# Fitting a helical minibinder to a nucleotidyltransferase domain

This site asks a binder to cover greasy side chains while accommodating the charges around them. A helix presents leucines and a tryptophan alongside glutamates, and the neighbouring strands offer aspartates and backbone groups that need either water or hydrogen-bond partners. The target is a polymerase beta nucleotidyltransferase domain-containing protein from Bacillales, possibly just one domain of it.

Target sequence: MKDERREQLLKQLRGIVTDVLDSENVQVYLFGSWARKEEKGSSDIDIAINPGDGEISPKKWLELLEKVEESTIPYNADIVDMKKVNVKLGESIKREGILWKDFKNE

Starting 63-residue minibinder: QKKKKKKMTKKEKKKMLKKLRARYGPLYEKYKKRYERNGDTSAENTYYQFVDALNALEKELLQ

Backbone model:
């Protein structure tokens, strides 16, 4: 069942990312071909972090990347900070991305 | 007396830099290869943002 395996992989990745970022006031999006269900056998999984008005420390950023790469997920993941991408990509992620984690409630 | 922010010795800084590079060296090589092979926009962003974070952490260490 390709759809079941796909969903299990994404659930695992989502769990890793949101656990690392649990203390951060950020949004997390899945975007790109995996969000559109257009992924191919070698497609990287695209993840975007939106820190809003805040920021993520370099140490936390490196921890995130390290934890994802230590996982058993058999795909490369591209992880980007939305404050550091061009405007077109940032707007596309907000419009078409799948929200995995939202800003903390107030 | 007012030297609250003690600077690490040159030897201590070198040791910490070596530890940092050992920890993140493999990931650096992995991202560099992905970008150089046929990186799309996301792979390029991942690589540069990783390098920027690593450089920032190294700068904090050397101060």
């Amino acid at each position: 069942m390709k759809d079941e395996r796909r969903e299990q992989l994404l659930k695992q990745l989502r769990g890793i990312v949101t656990d690392v970022l649990d203390s951060e006031n950020v949004q997390v999006y899945l975007f790109g071909s995996w969000a559109r269900k257009e992924e191919k056998g070698s497609s990287d999984i695209d993840i975007a972090i939106n820190p809003g008005d805040g920021e993520i420390s370099p140490k936390k950023w490196l921890e995130l990347l390290e934890k994802v790469e230590e996982s058993t997920i058999p795909y490369n993941a591209d992880i980007v900070d939305m404050k550091k991408v061009n405007v077109k990509l940032g707007e596309s992620i907000k419009r078409e991305g799948i929200l995995w984690k939202d800003f903390k409630n107030e | 007396q007012k030297k609250k922010k003690k600077k690490m010795t040159k030897k201590e800084k070198k040791k910490m830099l070596k530890k940092l590079r050992a920890r993140y060296g493999p990931l650096y090589e992995k991202y560099k290869k992905r970008y150089e092979r046929n990186g799309d926009t996301s792979a390029e962003n991942t690589y540069y943002q990783f390098v920027d974070a690593l450089n920032a952490l190294e700068k904090e260490l050397l101060q």

Every structure here is a model, and every effect on binding is a prediction from assessing those models, not a measurement.

The binder's first helix runs past target L62, L65, E66 and E69. Its second reaches from the strands around target D46 and D78 to target P58, W61 and L62. Each variant adds mutations to the incumbent, the best design so far, and is compared with it.

## The target helix and the nearby aspartates

The first variant, A53S, is predicted to be deleterious. Binder A53 nestles against target P58, W61 and L62, whereas serine keeps only P58 and L62. Binder Q49 also shifts, reaching target W61 but losing its hydrogen bond to the backbone of D81. A hydroxyl probably suits this nonpolar nook less well than a methyl group.

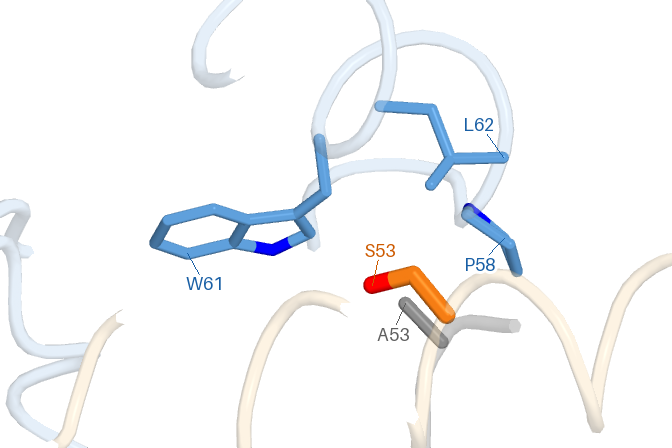
Binder A53S beside target P58, W61 and L62, with the old side chain gray, the new one orange and target residues blue. These views use one predicted model apiece and draw its polar contacts as dashes; the text goes by what most predictions agree on, which may be fewer bonds.

For Y31N, the prediction is strongly deleterious. The binder's tyrosine lies against target L65 and E69, but asparagine finds no lasting partner, and binder Q49 loses several contacts with the target strand. The short amide seems unable to replace the ring's reach and nonpolar surface.

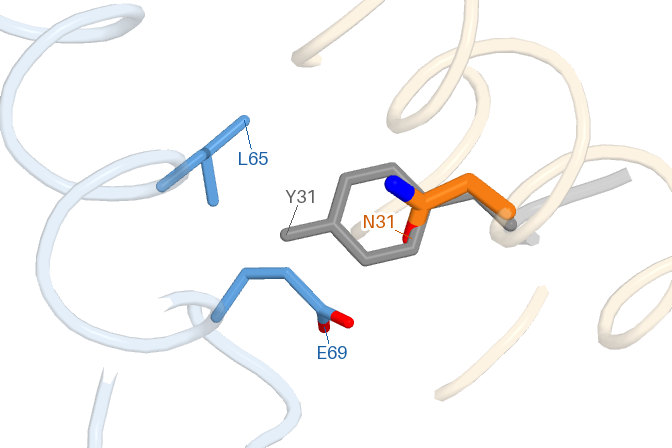
Binder Y31N with target L65 and E69.

S42R is predicted to be deleterious. Binder S42 hydrogen-bonds to target D46 and touches D78; arginine touches both and forms a salt bridge with D46. That looks attractive, and the contacts do not explain the loss. One possibility is that confining a long side chain and stripping water from its charge cost more than the pairing returns.

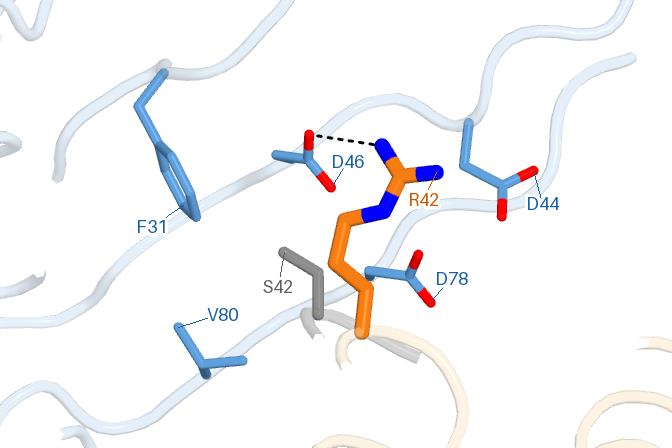
Binder S42R among target F31, D44, D46, D78 and V80.

F50Y comes out as strongly deleterious in the prediction. Binder F50 rests on target L62 and L65, and with tyrosine the complex can no longer be modelled reliably. There are no new contacts to inspect, but a hydroxyl forced among leucines would plausibly be short of both room and hydrogen-bond partners.

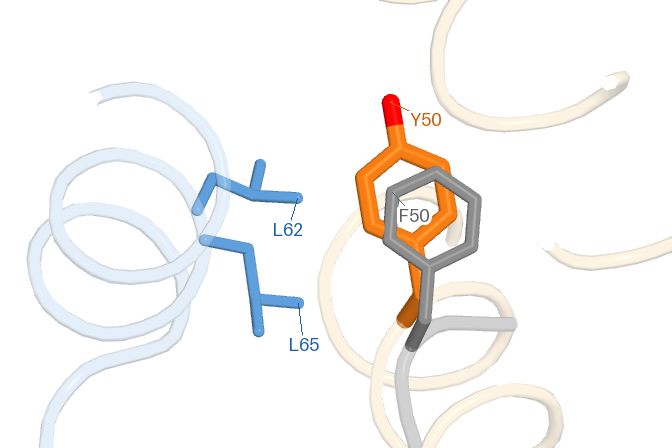
Binder F50Y with target L62 and L65.

## The strand edge and the leucine patch

The pair R23H+Q49Y is predicted to be strongly deleterious. Binder H23 replaces a salt bridge to target E66 with a hydrogen bond. Binder Y49 keeps the glutamine's contacts and adds target W61 and I79, while binder S42 loses its hold on target D46 and D78. Either the lost charge pair or the bulky ring could be responsible.

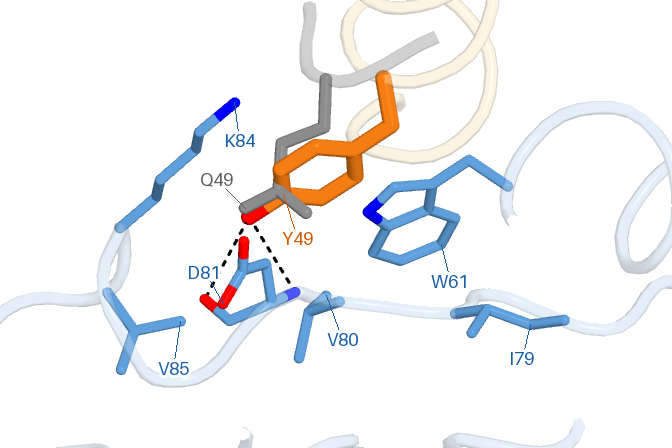
Binder Q49Y with target W61, I79, V80, D81, K84 and V85.

Y24V+F50W also draws a strongly deleterious prediction. The original binder rings together cover target L62, L65 and E66, and the variant has no dependable placement on the target. Valine may leave a gap, and tryptophan may be too large, but their effects cannot be separated.

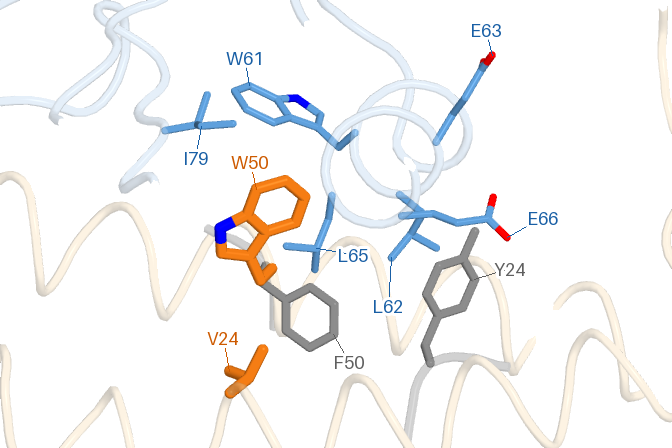
Binder Y24V+F50W with target W61, L62, E63, L65, E66 and I79.

Y24F is predicted to be beneficial. Binder F24 meets target L62 and E66 just as tyrosine does, and binder T46 gains a hydrogen bond to target D78. The tyrosine makes no hydrogen bond to the target, so removing its hydroxyl may preserve the useful packing while sparing a polar group from partial burial. This variant becomes the incumbent.

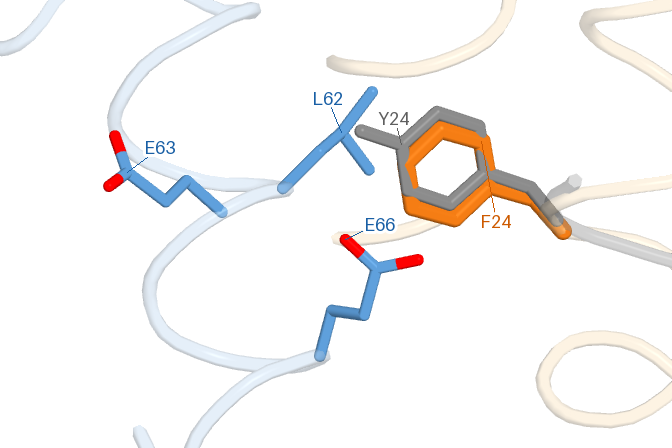
Binder Y24F with target L62, E63 and E66.

On this background, Y31S is predicted to be deleterious. In the incumbent, binder Y31 leans on target L65, and serine makes no persistent contact. As with asparagine, the likely cause is that a short polar side chain leaves the leucine less well covered.

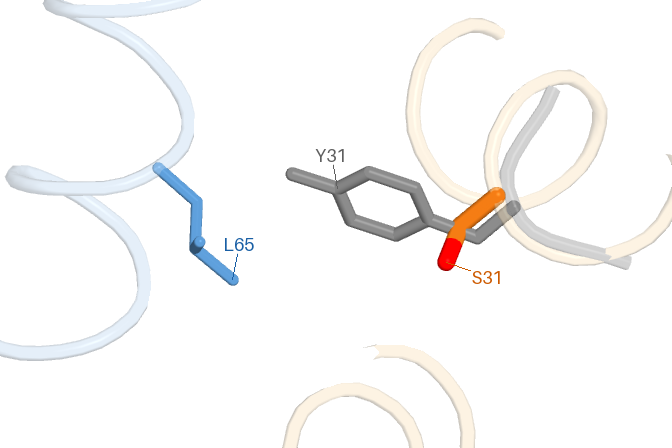
Binder Y31S with target L65.

## Around target D78

The prediction for A43T+N45Q is beneficial. Binder A43 only grazes target D78, whereas T43 hydrogen-bonds to it through both side chain and backbone. Binder Q45 keeps the asparagine's contacts with target V80 and V85, and binder T41 now reaches target L89. A hydroxyl is a natural partner for a carboxylate, though neither mutation is tested alone. Both join Y24F in the incumbent.

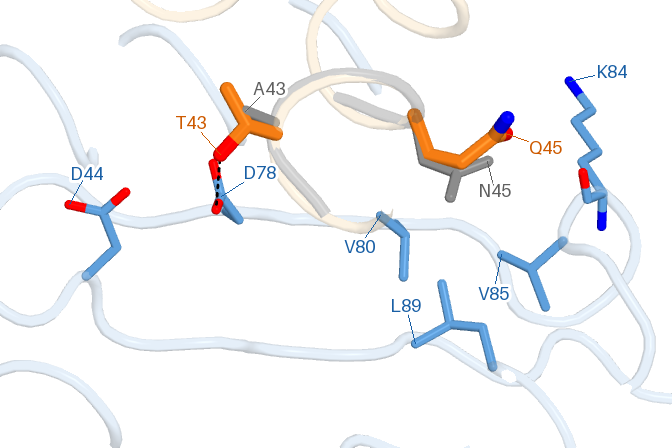
Binder A43T+N45Q with target D44, D78, V80, K84, V85 and L89.

T43H is predicted to be deleterious. The binder's histidine hydrogen-bonds to target D44 and D78 and lies against D44, but the backbone hydrogen bond to D78 disappears. Threonine's compact shape may allow a closer approach that matters more than an additional partner.

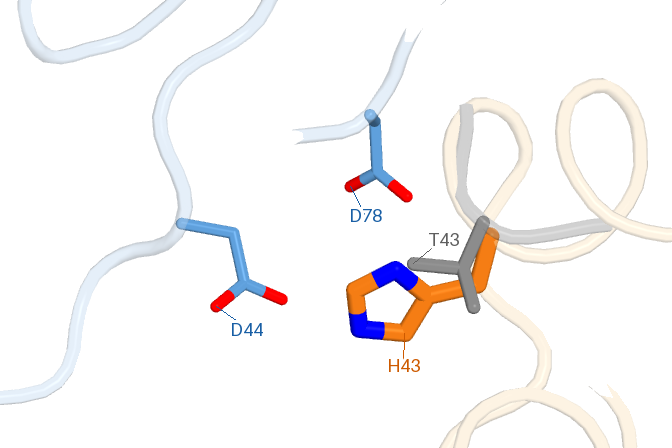
Binder T43H with target D44 and D78.

K2A+D40T is predicted to be neutral. Binder position 2 has no regular target contact with either side chain. Binder D40 sits near the like charge of target D78, and threonine removes that pairing while scarcely touching D78. The repulsion may be mild, perhaps because water screens this loop. Neither mutation is kept.

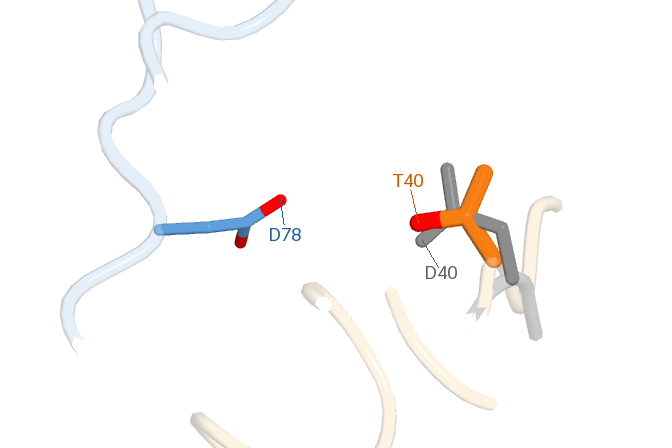
Binder D40T with target D78.

With K30R+S42Q, the predicted effect is deleterious. Binder R30 retains the salt bridge to target E69 but loses the lysine's packing there and its hydrogen bond to target N76. Binder Q42 adds target F31 and D46 to the serine's contact with D78. Meanwhile, binder R34 trades salt bridges with target D44 and D78 for one with E69. Crowding at binder position 42 would fit the S42R result, but this pair cannot establish it.

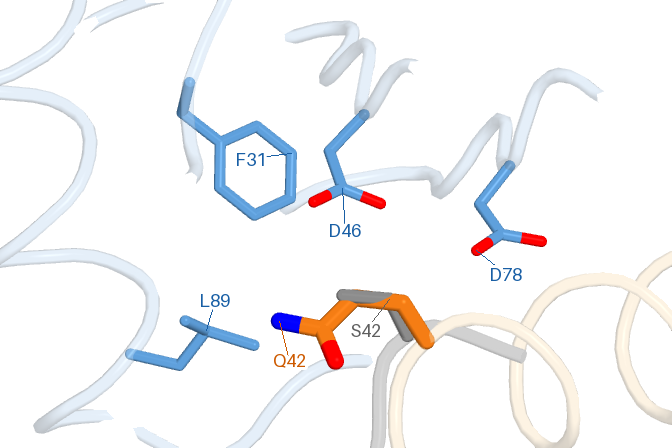
Binder S42Q with target F31, D46, D78 and L89.

## The central contacts and their margins

F50E+L57Y is predicted to be strongly deleterious. In the incumbent, both binder positions touch target L62, and F50 also covers L65; the variant yields no trustworthy arrangement of the complex. Burying a carboxylate against leucines is a likely cost, although the larger residue at position 57 may contribute.

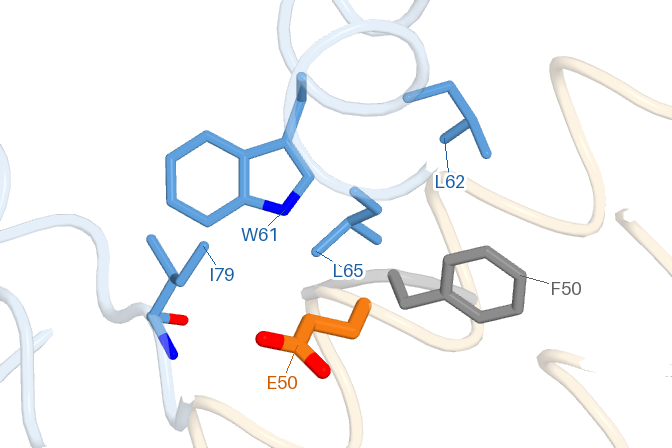
Binder F50E with target W61, L62, L65 and I79.

A deleterious effect is predicted for F24M+Q49R. Binder M24 still touches target L62 and E66, though with a flexible chain in place of a flat ring. Binder R49 gains a salt bridge to target D81 and reaches W61 and the backbone of I56. However, it loses target V80 and the D81 backbone hydrogen bond, and brings its charge close to target K84. Either mutation could account for the decline.

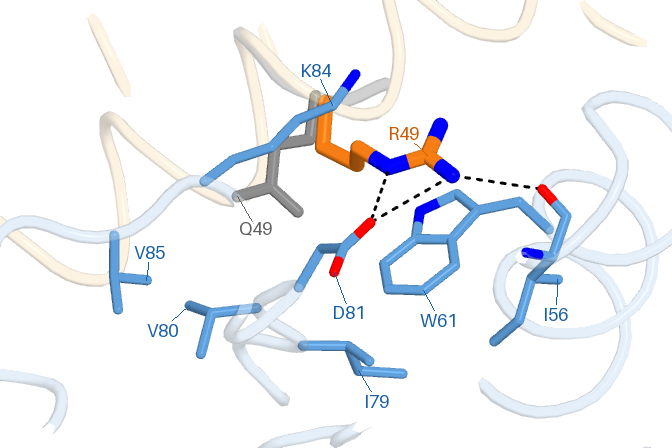
Binder Q49R with target I56, W61, I79, V80, D81, K84 and V85.

K59R is neutral in the prediction. Neither side chain at this binder position engages the target consistently, and the charge is preserved, so little change is unsurprising. The incumbent stays.

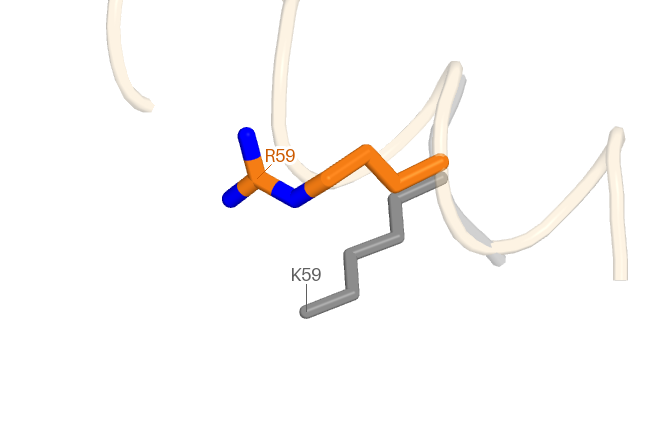
Binder K59R, with no target residue near enough to draw.

K30R+T41G is likewise predicted to be neutral, and is not carried forward. Binder R30 again keeps the salt bridge to target E69 and loses N76, while G41 all but gives up the threonine's contact with target L89. Binder R34 swaps target D44 for E69. These peripheral contacts appear negotiable. The result also casts suspicion on S42Q in the earlier pair, although compensation by T41G remains possible.

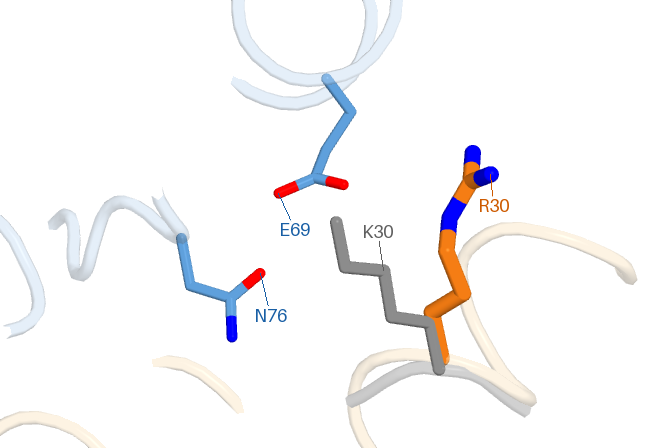
Binder K30R with target E69 and N76.

D40H+Q49E is predicted to be strongly deleterious. Binder H40 escapes the repulsion from target D78 but has no stable contact. Binder E49 keeps the glutamine's contacts and adds target W61, while binder T41 loses target L89 and binder T46 loses its hydrogen bond to target D78. Placing a negative charge beside target D81 is a plausible cost, but the histidine cannot be excluded.

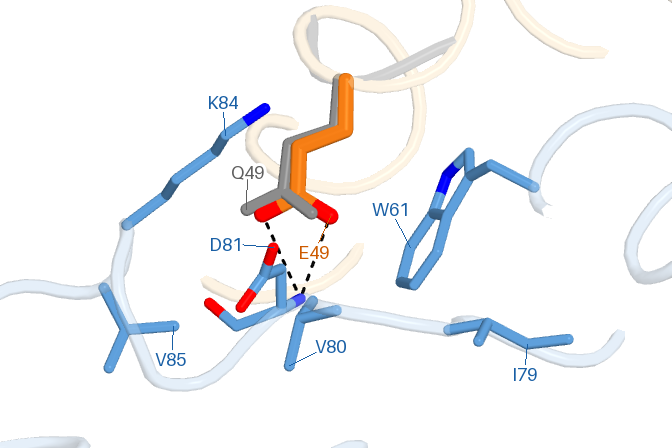
Binder Q49E with target W61, I79, V80, D81, K84 and V85.

## The whole interface

The best design overall carries Y24F+A43T+N45Q. It is predicted to improve on the starting design, and its interface is modelled with confidence.

Final sequence: QKKKKKKMTKKEKKKMLKKLRARFGPLYEKYKKRYERNGDTSTEQTYYQFVDALNALEKELLQ

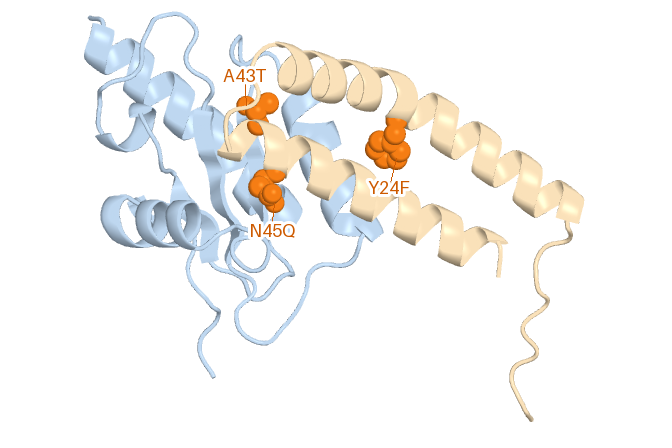
The final complex, with the target pale blue, the binder pale orange and side chains that differ from the start as orange spheres.

The predictions favor a closely fitted nonpolar cover over the target helix. That means phenylalanine at binder positions 24 and 50, tyrosine at 31 against target L65, and alanine at 53 beside target P58, W61 and L62. Binder L27, A56 and L57 complete the cover. Position 50 looks especially exacting, since even an added hydroxyl is strongly disfavored.

Along the strands, the predictions favor uncharged polar side chains: a small serine at binder position 42, threonines at 43 and 46 to hydrogen-bond with target D78, and glutamines at 45 and 49 over target V80. Q49 also bonds to the backbone of target D81, and every variant replacing it fares worse, though always with a second mutation present. At the rim, binder R23, K30 and R34 supply positive partners for the target's acids.

The changes to avoid, by these predictions, are hydroxyls or charges in the nonpolar centre, short side chains at binder position 31, and bulky ones at 42 or 43. An extra contact or salt bridge is not enough to make a variant better on this target.